Side-chain swaps in a minibinder against a Brachyspira TetR-family regulator

The target was a TetR-family transcriptional regulator from Brachyspira.

Target sequence: MNKNITSKEEILNISRELIKKKGFNSINIRTIAESCNIAIGSIYNYFNSKEELTISIIGSIWLDIFHPSNICIQSNSFMEVIDTIFKSIEKGNKEYPNFFLMHSTILFGKNKTKAIGMMNNIKTHIRDGLYKNLMNDKNVRKDAFNESFTADKFIDIILSFIISAMTREDYDSSGIKEIIKRSIY

Starting binder sequence: MSKYEEVNKLIEELTDEEKRNYMFTMFNFLMHGTAPPPGSKNVDDMTDEELKEYIREIVKMGQ

In silico complex, binder last:
């Protein structure tokens, strides 16, 4: 029987489950340690500070929502990746109530530079997944992109729309999919 | 009450429109690689009144 936490990832998994059930006020080192069945001091064997723990938990939630299995699909279809992203953000909103709404204020607790760095890593993760699937989609027209309308610019537009969808809590992808179809297929 | 509980409580009191404005502002800053608003205190260092004003400012920026 393994009673003890053996990794950062186990602490993060337990923290995410706690937050799903109780919301972001569950981000409390004492409550997390209790849920992990370890002493508070043992959390610091894995995380250098409360700040590091908090940033890691928020990043872990973002990676659960934009999981590599969802964004790095070997689908040969960019449209399928778009579908999956909209389903993922809808599911994330339901599983992590108020996460989209409040995480950023909590994220900027003590060190804005470290927090911004983590969020940039999440943005890069999403962007790279979109780019890879776009370039691998054989149905995209060979003349779809040029110097004035690059694949990078296109992906930035799609990222902006995904952000807007989260803000509006409107997960209907039919409009953006039609624009994508008309633009590059 | 932890700072996180206080933040959650203040945000939950916003109207649906105010919540959308708040999210718009925060996402916009995060996607540009900046902390909103520039030059503001870290949240853990804010008094209760400063935190309320911080959240109000963010909502107003997104209008």
């Amino acid at each position: 029987m393994n009673k003890n936490i053996t990794s950062k990832e186990e602490i993060l998994n337990i923290s995410r489950e706690l937050i799903k059930k109780k919301g972001f006020n569950s981000i409390n080192i004492r409550t997390i340690a209790e849920s992990c069945n370890i002493a508070i001091g043992s959390i610091y064997n894995y995380f250098n500070s409360k700040e590091e723990l908090t940033i890691s938990i928020i990043g872990s939630i973002w990676l659960d929502i934009f999981h590599p299995s969802n964004i790095c699909i070997q689908s040969n279809s960019f449209m399928e990746v778009i579908d999956t992203i909209f389903k993922s953000i809808e599911k994330g909103n339901k599983e992590y109530p108020n996460f989209f709404l409040m995480h950023s204020t909590i994220l900027f607790g003590k060190n804005k530079t470290k927090a911004i760095g983590m969020m940039n890593n999440i943005k890069t993760h999403i962007r790279d997944g979109l780019y890879k699937n776009l370039m691998n989609d054989k149905n995209v027209r060979k003349d779809a992109f040029n110097e004035s309308f690059t694949a990078d610019k296109f992906i930035d537009i799609i990222l902006s729309f995904i952000i807007s969808a989260m803000t509006r809590e409107d997960y209907d992808s039919s409009g953006i999919k039609e624009i994508i179809k008309r633009s590059i297929y | 009450m932890s700072k996180y509980e206080e933040v959650n409580k203040l945000i939950e009191e916003l109207t649906d429109e105010e919540k959308r404005n708040y999210m718009f502002t925060m996402f916009n800053f995060l996607m540009h690689g900046t902390a909103p608003p520039p030059g503001s205190k870290n949240v853990d260092d804010m008094t209760d009144e400063e935190l309320k004003e911080y959240i109000r400012e963010i909502v107003k920026m997104g209008q």

All structures and outcomes reported here came from computation rather than measurement.

The first mutant, E12I with M31W, was predicted to strengthen binding to the target. In binder helix 1, E12 had only grazed target N98, whereas I12 packed against target N25 and M102. In helix 2, W31 kept the methionine's contacts with target K123 and I163, including a backbone hydrogen bond to K123, and added W62, M119, I126 and M166. The larger ring plausibly filled this mostly hydrophobic patch better, although either swap could have produced the gain. Both were carried forward in the incumbent, the best design so far.

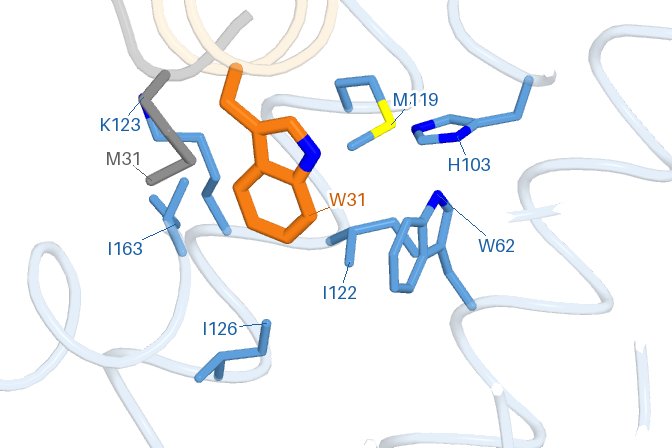
M31W, with the old side chain in gray, the new one in orange, and target residues including W62, M119, K123 and I163 in blue. Dashes in these pictures mark polar contacts in a single prediction; the text goes by what most predictions agree on, which may be fewer bonds.

Y22L with Y54L was flagged for a large predicted affinity loss. In helix 2, Y22 had brushed target L101, T105 and F108, while L22 brushed only L101. Position 54, in helix 3, still met target F108, but its neighbor I55 no longer did, and binder M26 lost its backbone hydrogen bond to target S104. The tyrosines may have supported the surrounding interface residues, and both were retained.

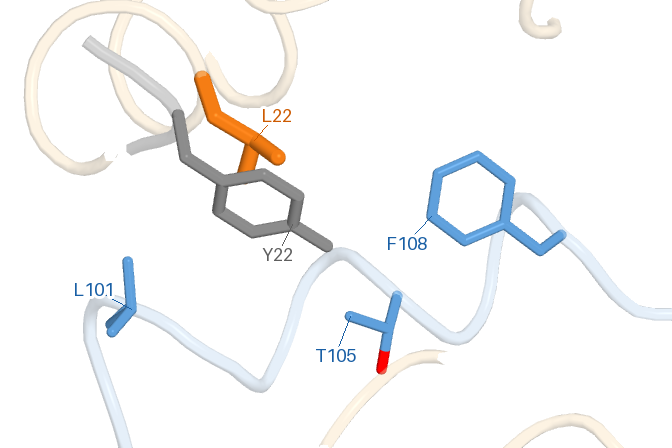
Y22L beside target L101, T105 and F108.

Following N8E and F24L, modelled affinity fell sharply relative to the incumbent. In helix 1, E8 kept its contact with target M102 and hydrogen-bonded to N98, while L24 in helix 2 lost a faint contact with target T167. The binder shifted, separating I12 from target N25 and M102 and V7 from target F108. The new hydrogen bond apparently did not compensate for the displaced packing.

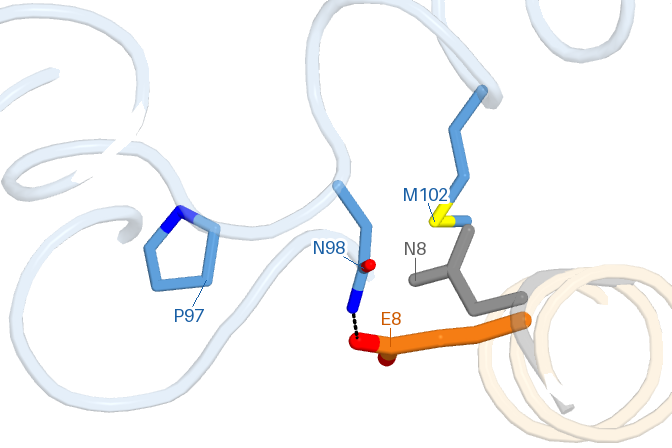
N8E near target P97, N98 and M102, with the old binder laid onto the new pose.

I11P with V43A was predicted to weaken binding greatly. I11 in helix 1 had rested on target L101 and M102, but proline held neither, and the pose moved, taking binder N8 and I12 off M102 as well. Proline lacks the amide hydrogen a helix needs and may have distorted this segment. In the loop, A43 still contacted target F108 and gained a backbone hydrogen bond with it.

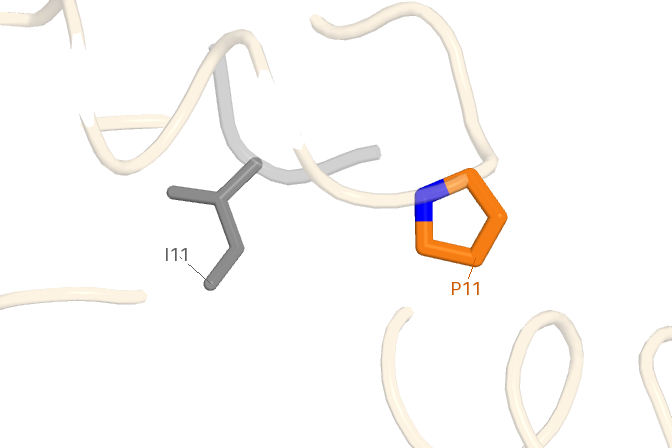
I11P, with the old binder laid onto the new pose.

A35V with I58V registered as probably neutral for predicted affinity, and the incumbent stood. Loop residue 35 lay against target K112 as either alanine or valine. Shortening I58 in helix 3 removed its contact with target F108, which suggested that this particular contact was dispensable.

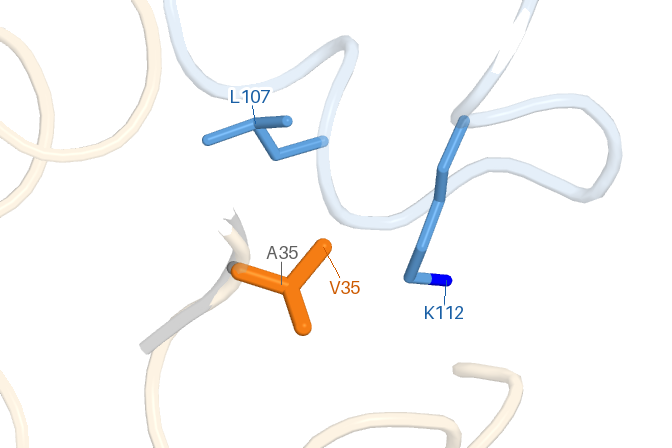
A35V beside target L107 and K112.

Computed affinity decreased after M23A and Y54W. M23 in helix 2 had spanned target F100, L101 and T167, whereas alanine reached only L101. W54 stayed on target F108, but binder W31 lost target W62. The missing hydrophobic bulk at position 23 was a likely cause, though an effect of the tryptophan swap could not be excluded.

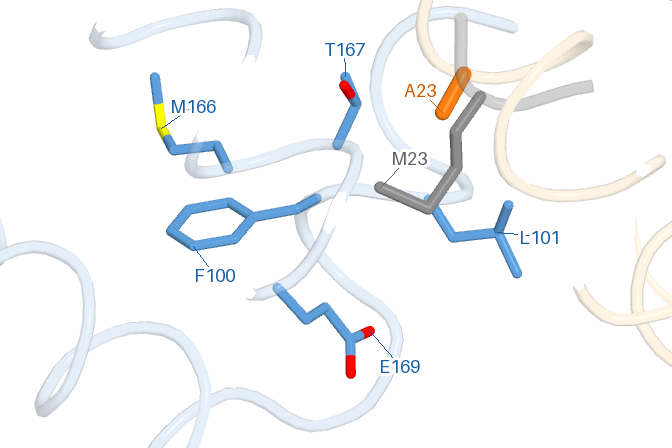
M23A among target F100, L101, M166, T167 and E169.

N8S with F27L weakened predicted binding. F27 in helix 2 had contacted target W62, F100, H103, I163, M166 and T167, and leucine retained only I163. S8 also made lighter contact with target M102 than asparagine had. Leucine was probably too small to replace a phenyl ring in this aromatic-rich pocket.

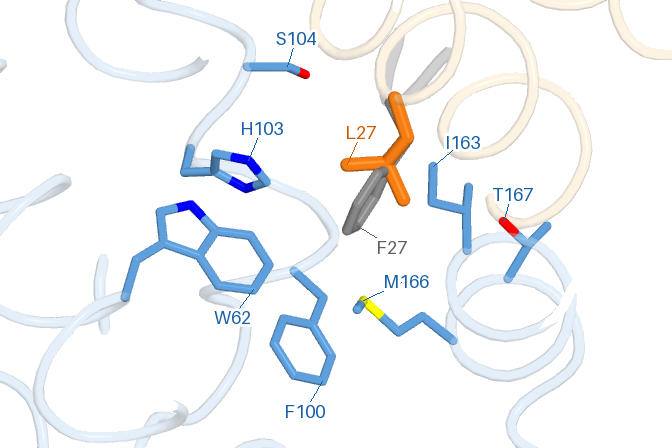
F27L among target residues including W62, F100, H103 and I163.

The K19F and M26L mutant was marked as a severe loss of expected affinity. In the incumbent's helix 2, K19 lay against target L101, while M26 contacted target S104, L107 and F108 and made a backbone hydrogen bond to S104. The mutant could not be placed reliably on the target, so its contacts offered no explanation.

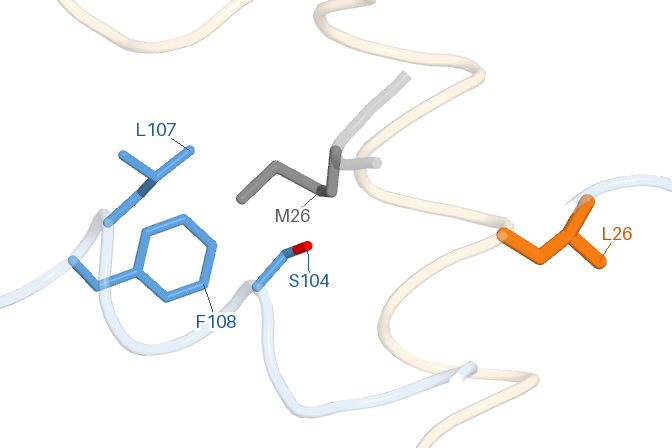
M26L laid onto the earlier design's pose, near target S104, L107 and F108.

With D44S and I55K, predicted affinity dropped far below the incumbent's. Loop residue D44 had only skimmed target K110, and serine made no lasting contact. In helix 3, K55 lost the isoleucine's packing against target F108, and binder I58 came away from that ring too. A charged side chain was probably a poor fit for the hydrophobic group around F108.

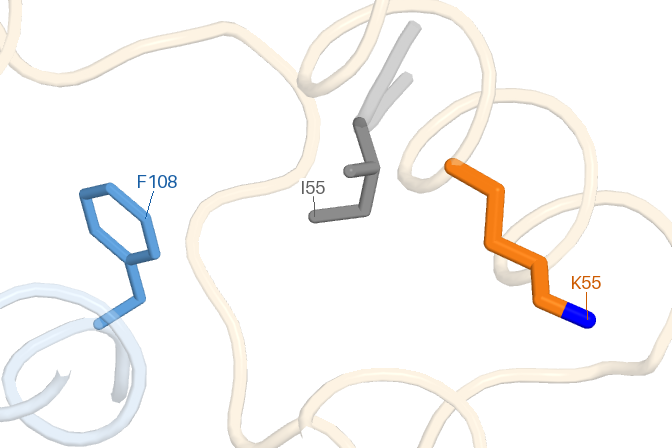
I55K beside target F108.

N8V with K19Y greatly weakened modelled binding. N8 and K19 had contacted target M102 and L101, respectively, but no dependable bound structure emerged for the mutant. This second setback with an aromatic residue at position 19 suggested that a ring was unsuitable there, without isolating that swap.

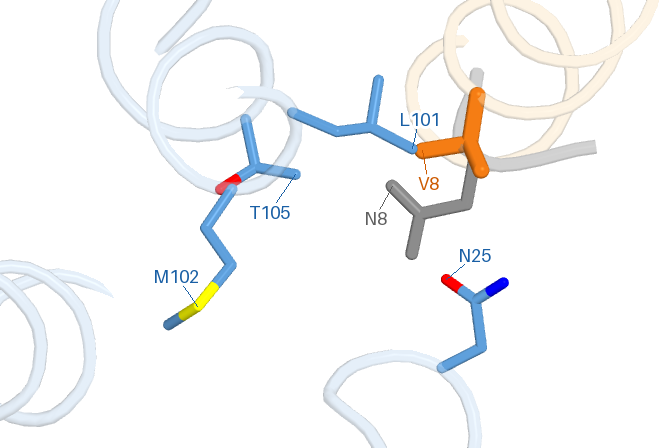
N8V near target N25, L101, M102 and T105.

N8K with M23F was flagged as making little difference to predicted affinity and was not adopted. K8 stayed against target M102, and F23 kept target F100, L101 and T167 while adding M166. Binder Y22 gained a hydrogen bond to target T105, but I12 lost target M102 and F27 lost target F100. Position 23 thus appeared to accept another large hydrophobic residue, with gains and losses roughly balanced.

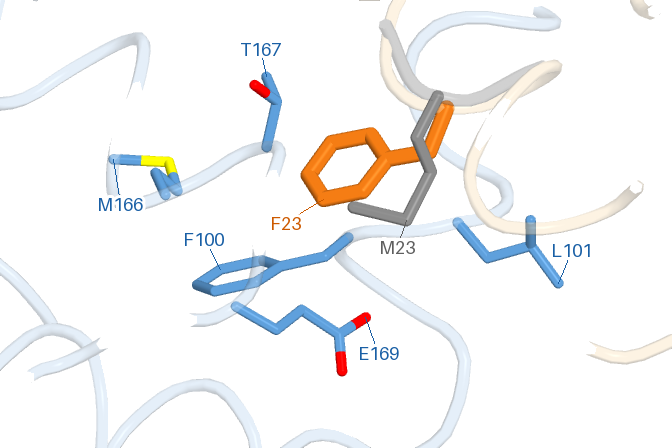
M23F among target F100, L101, M166, T167 and E169.

Relative to the incumbent, expected affinity declined following M23A and F29M. Position 29 in helix 2 remained marginal to target L107. A23 held target L101 and T167 but not F100, while binder F27 also lost F100 and W31 lost target W62. Shortening residue 23 again seemed to loosen packing farther along the helix.

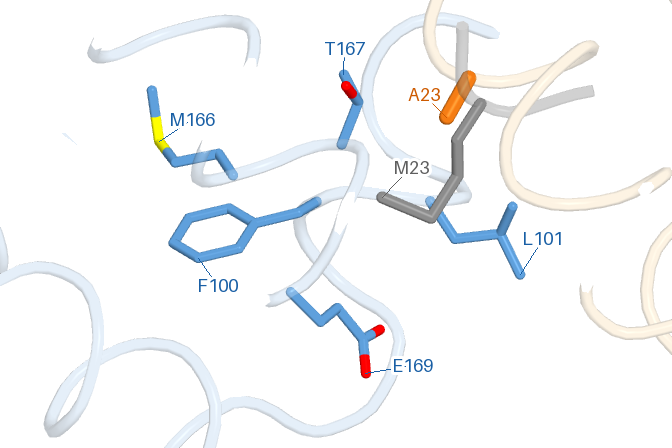
M23A near target residues including F100, L101 and T167.

N8Q with Y22L was predicted to weaken binding. Q8 preserved the contact with target M102, whereas L22 gave up the tyrosine's light contacts with target L101, T105 and F108. As in the earlier Y22L mutant, binder M26 lost its hydrogen bond to target S104 and L30 lost target I106, consistent with a supporting role for Y22.

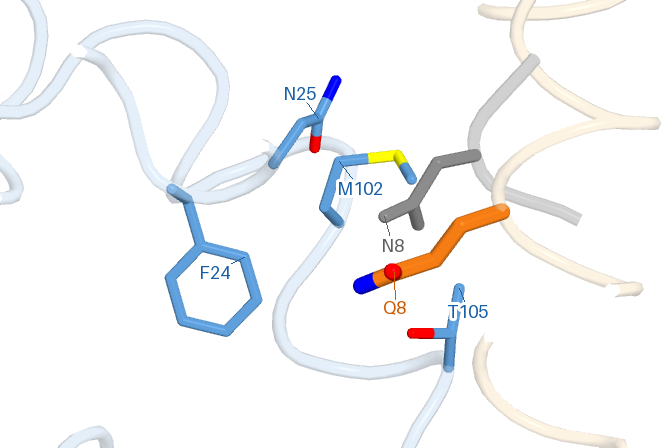
N8Q near target F24, N25, M102 and T105.

A35Q with N42Q registered as likely neutral for computed affinity, leaving the incumbent in place. Q35 still lay against target K112, and position 42 exchanged glancing contacts with target F108, G109 and K110 for one with K112. Both loop sites appeared peripheral enough to accommodate glutamine.

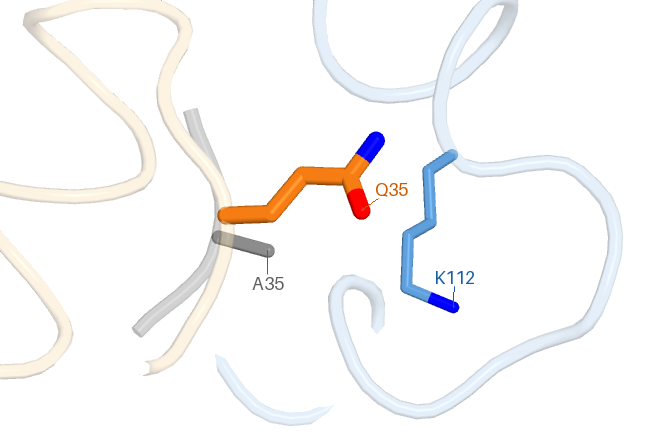
A35Q beside target K112.

Predicted affinity decreased steeply after I12M and K19H. M12 kept target M102 but traded N25 for N98, and H19 still met target L101. Binder M26 lost its hydrogen bond to target S104, and A35 lost target K112. These modest changes did not explain so large a drop, although lysine's charge or flexibility may have mattered, since another ring had replaced it.

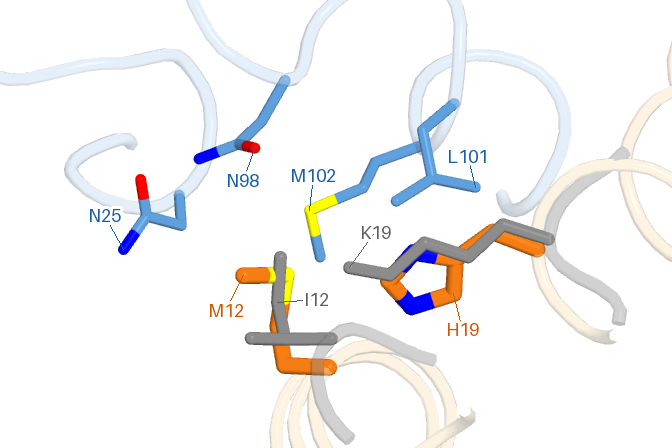
I12M and K19H near target N25, N98, L101 and M102.

Y4S with N42E strengthened predicted binding, and this mutant became the incumbent. Y4 in helix 1 had grazed target T105 and G109, and loop residue N42 had grazed target F108, G109 and K110. Neither replacement touched the target consistently, so direct contacts did not account for the gain or reveal which swap produced it.

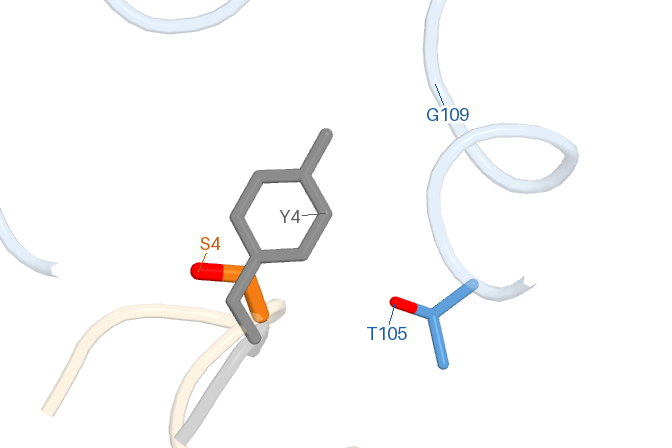
Y4S near target T105 and G109.

E5Y with M23A was flagged for a predicted affinity loss against the new incumbent. In helix 1, Y5 lost the glutamate's faint contact with target N28. A23 kept target L101 and T167 but lost F100 and E169, while binder F27 lost F100 and W31 lost its backbone hydrogen bond to target K123. Alanine once more appeared too short for this site.

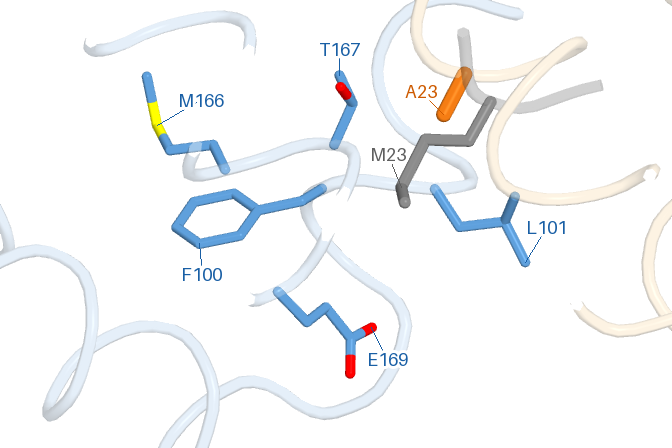
M23A beside target residues including F100, T167 and E169.

The best design carried Y4S, E12I, M31W and N42E. It was predicted to bind far better than the starting binder, and its interface was modelled with confidence.

Final binder sequence: MSKSEEVNKLIIELTDEEKRNYMFTMFNFLWHGTAPPPGSKEVDDMTDEELKEYIREIVKMGQ

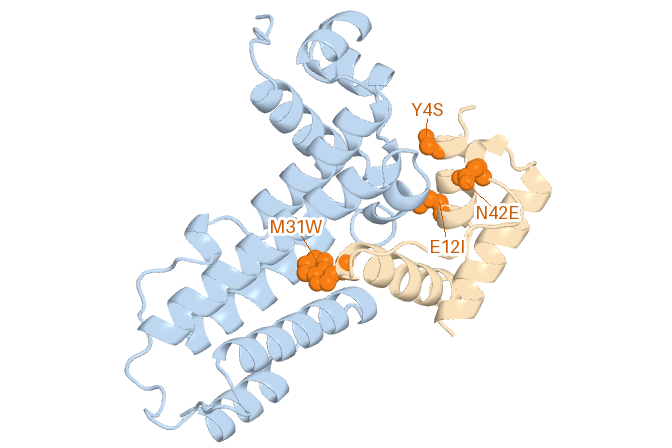
The final complex, with the target in pale blue, the binder in pale orange, and side chains that differ from the start as orange spheres.

Overall, the predictions favored a bulky hydrophobic face on binder helix 2. This comprised methionine or phenylalanine at 23 against target F100, L101 and T167, an aromatic ring at 27 against target W62, F100 and H103, and tryptophan at 31 against target M119, I126 and I163, with binder M26 and L30 covering target S104 and L107. In helix 1, they favored isoleucines at 11 and 12 beside target M102. Binder V7, V43, Y54, I55 and I58 surrounded target F108 with largely nonpolar side chains. At the edges, serine at 4 and glutamate at 42 were favored together, and position 35 tolerated variation.

Because swaps came in pairs, the case against any single one remained an inference. The predictions argued against shrinking residues 23 or 27, replacing K19 with a ring, exchanging Y22 for leucine, placing proline at 11, or putting a charge at 55 beside target F108.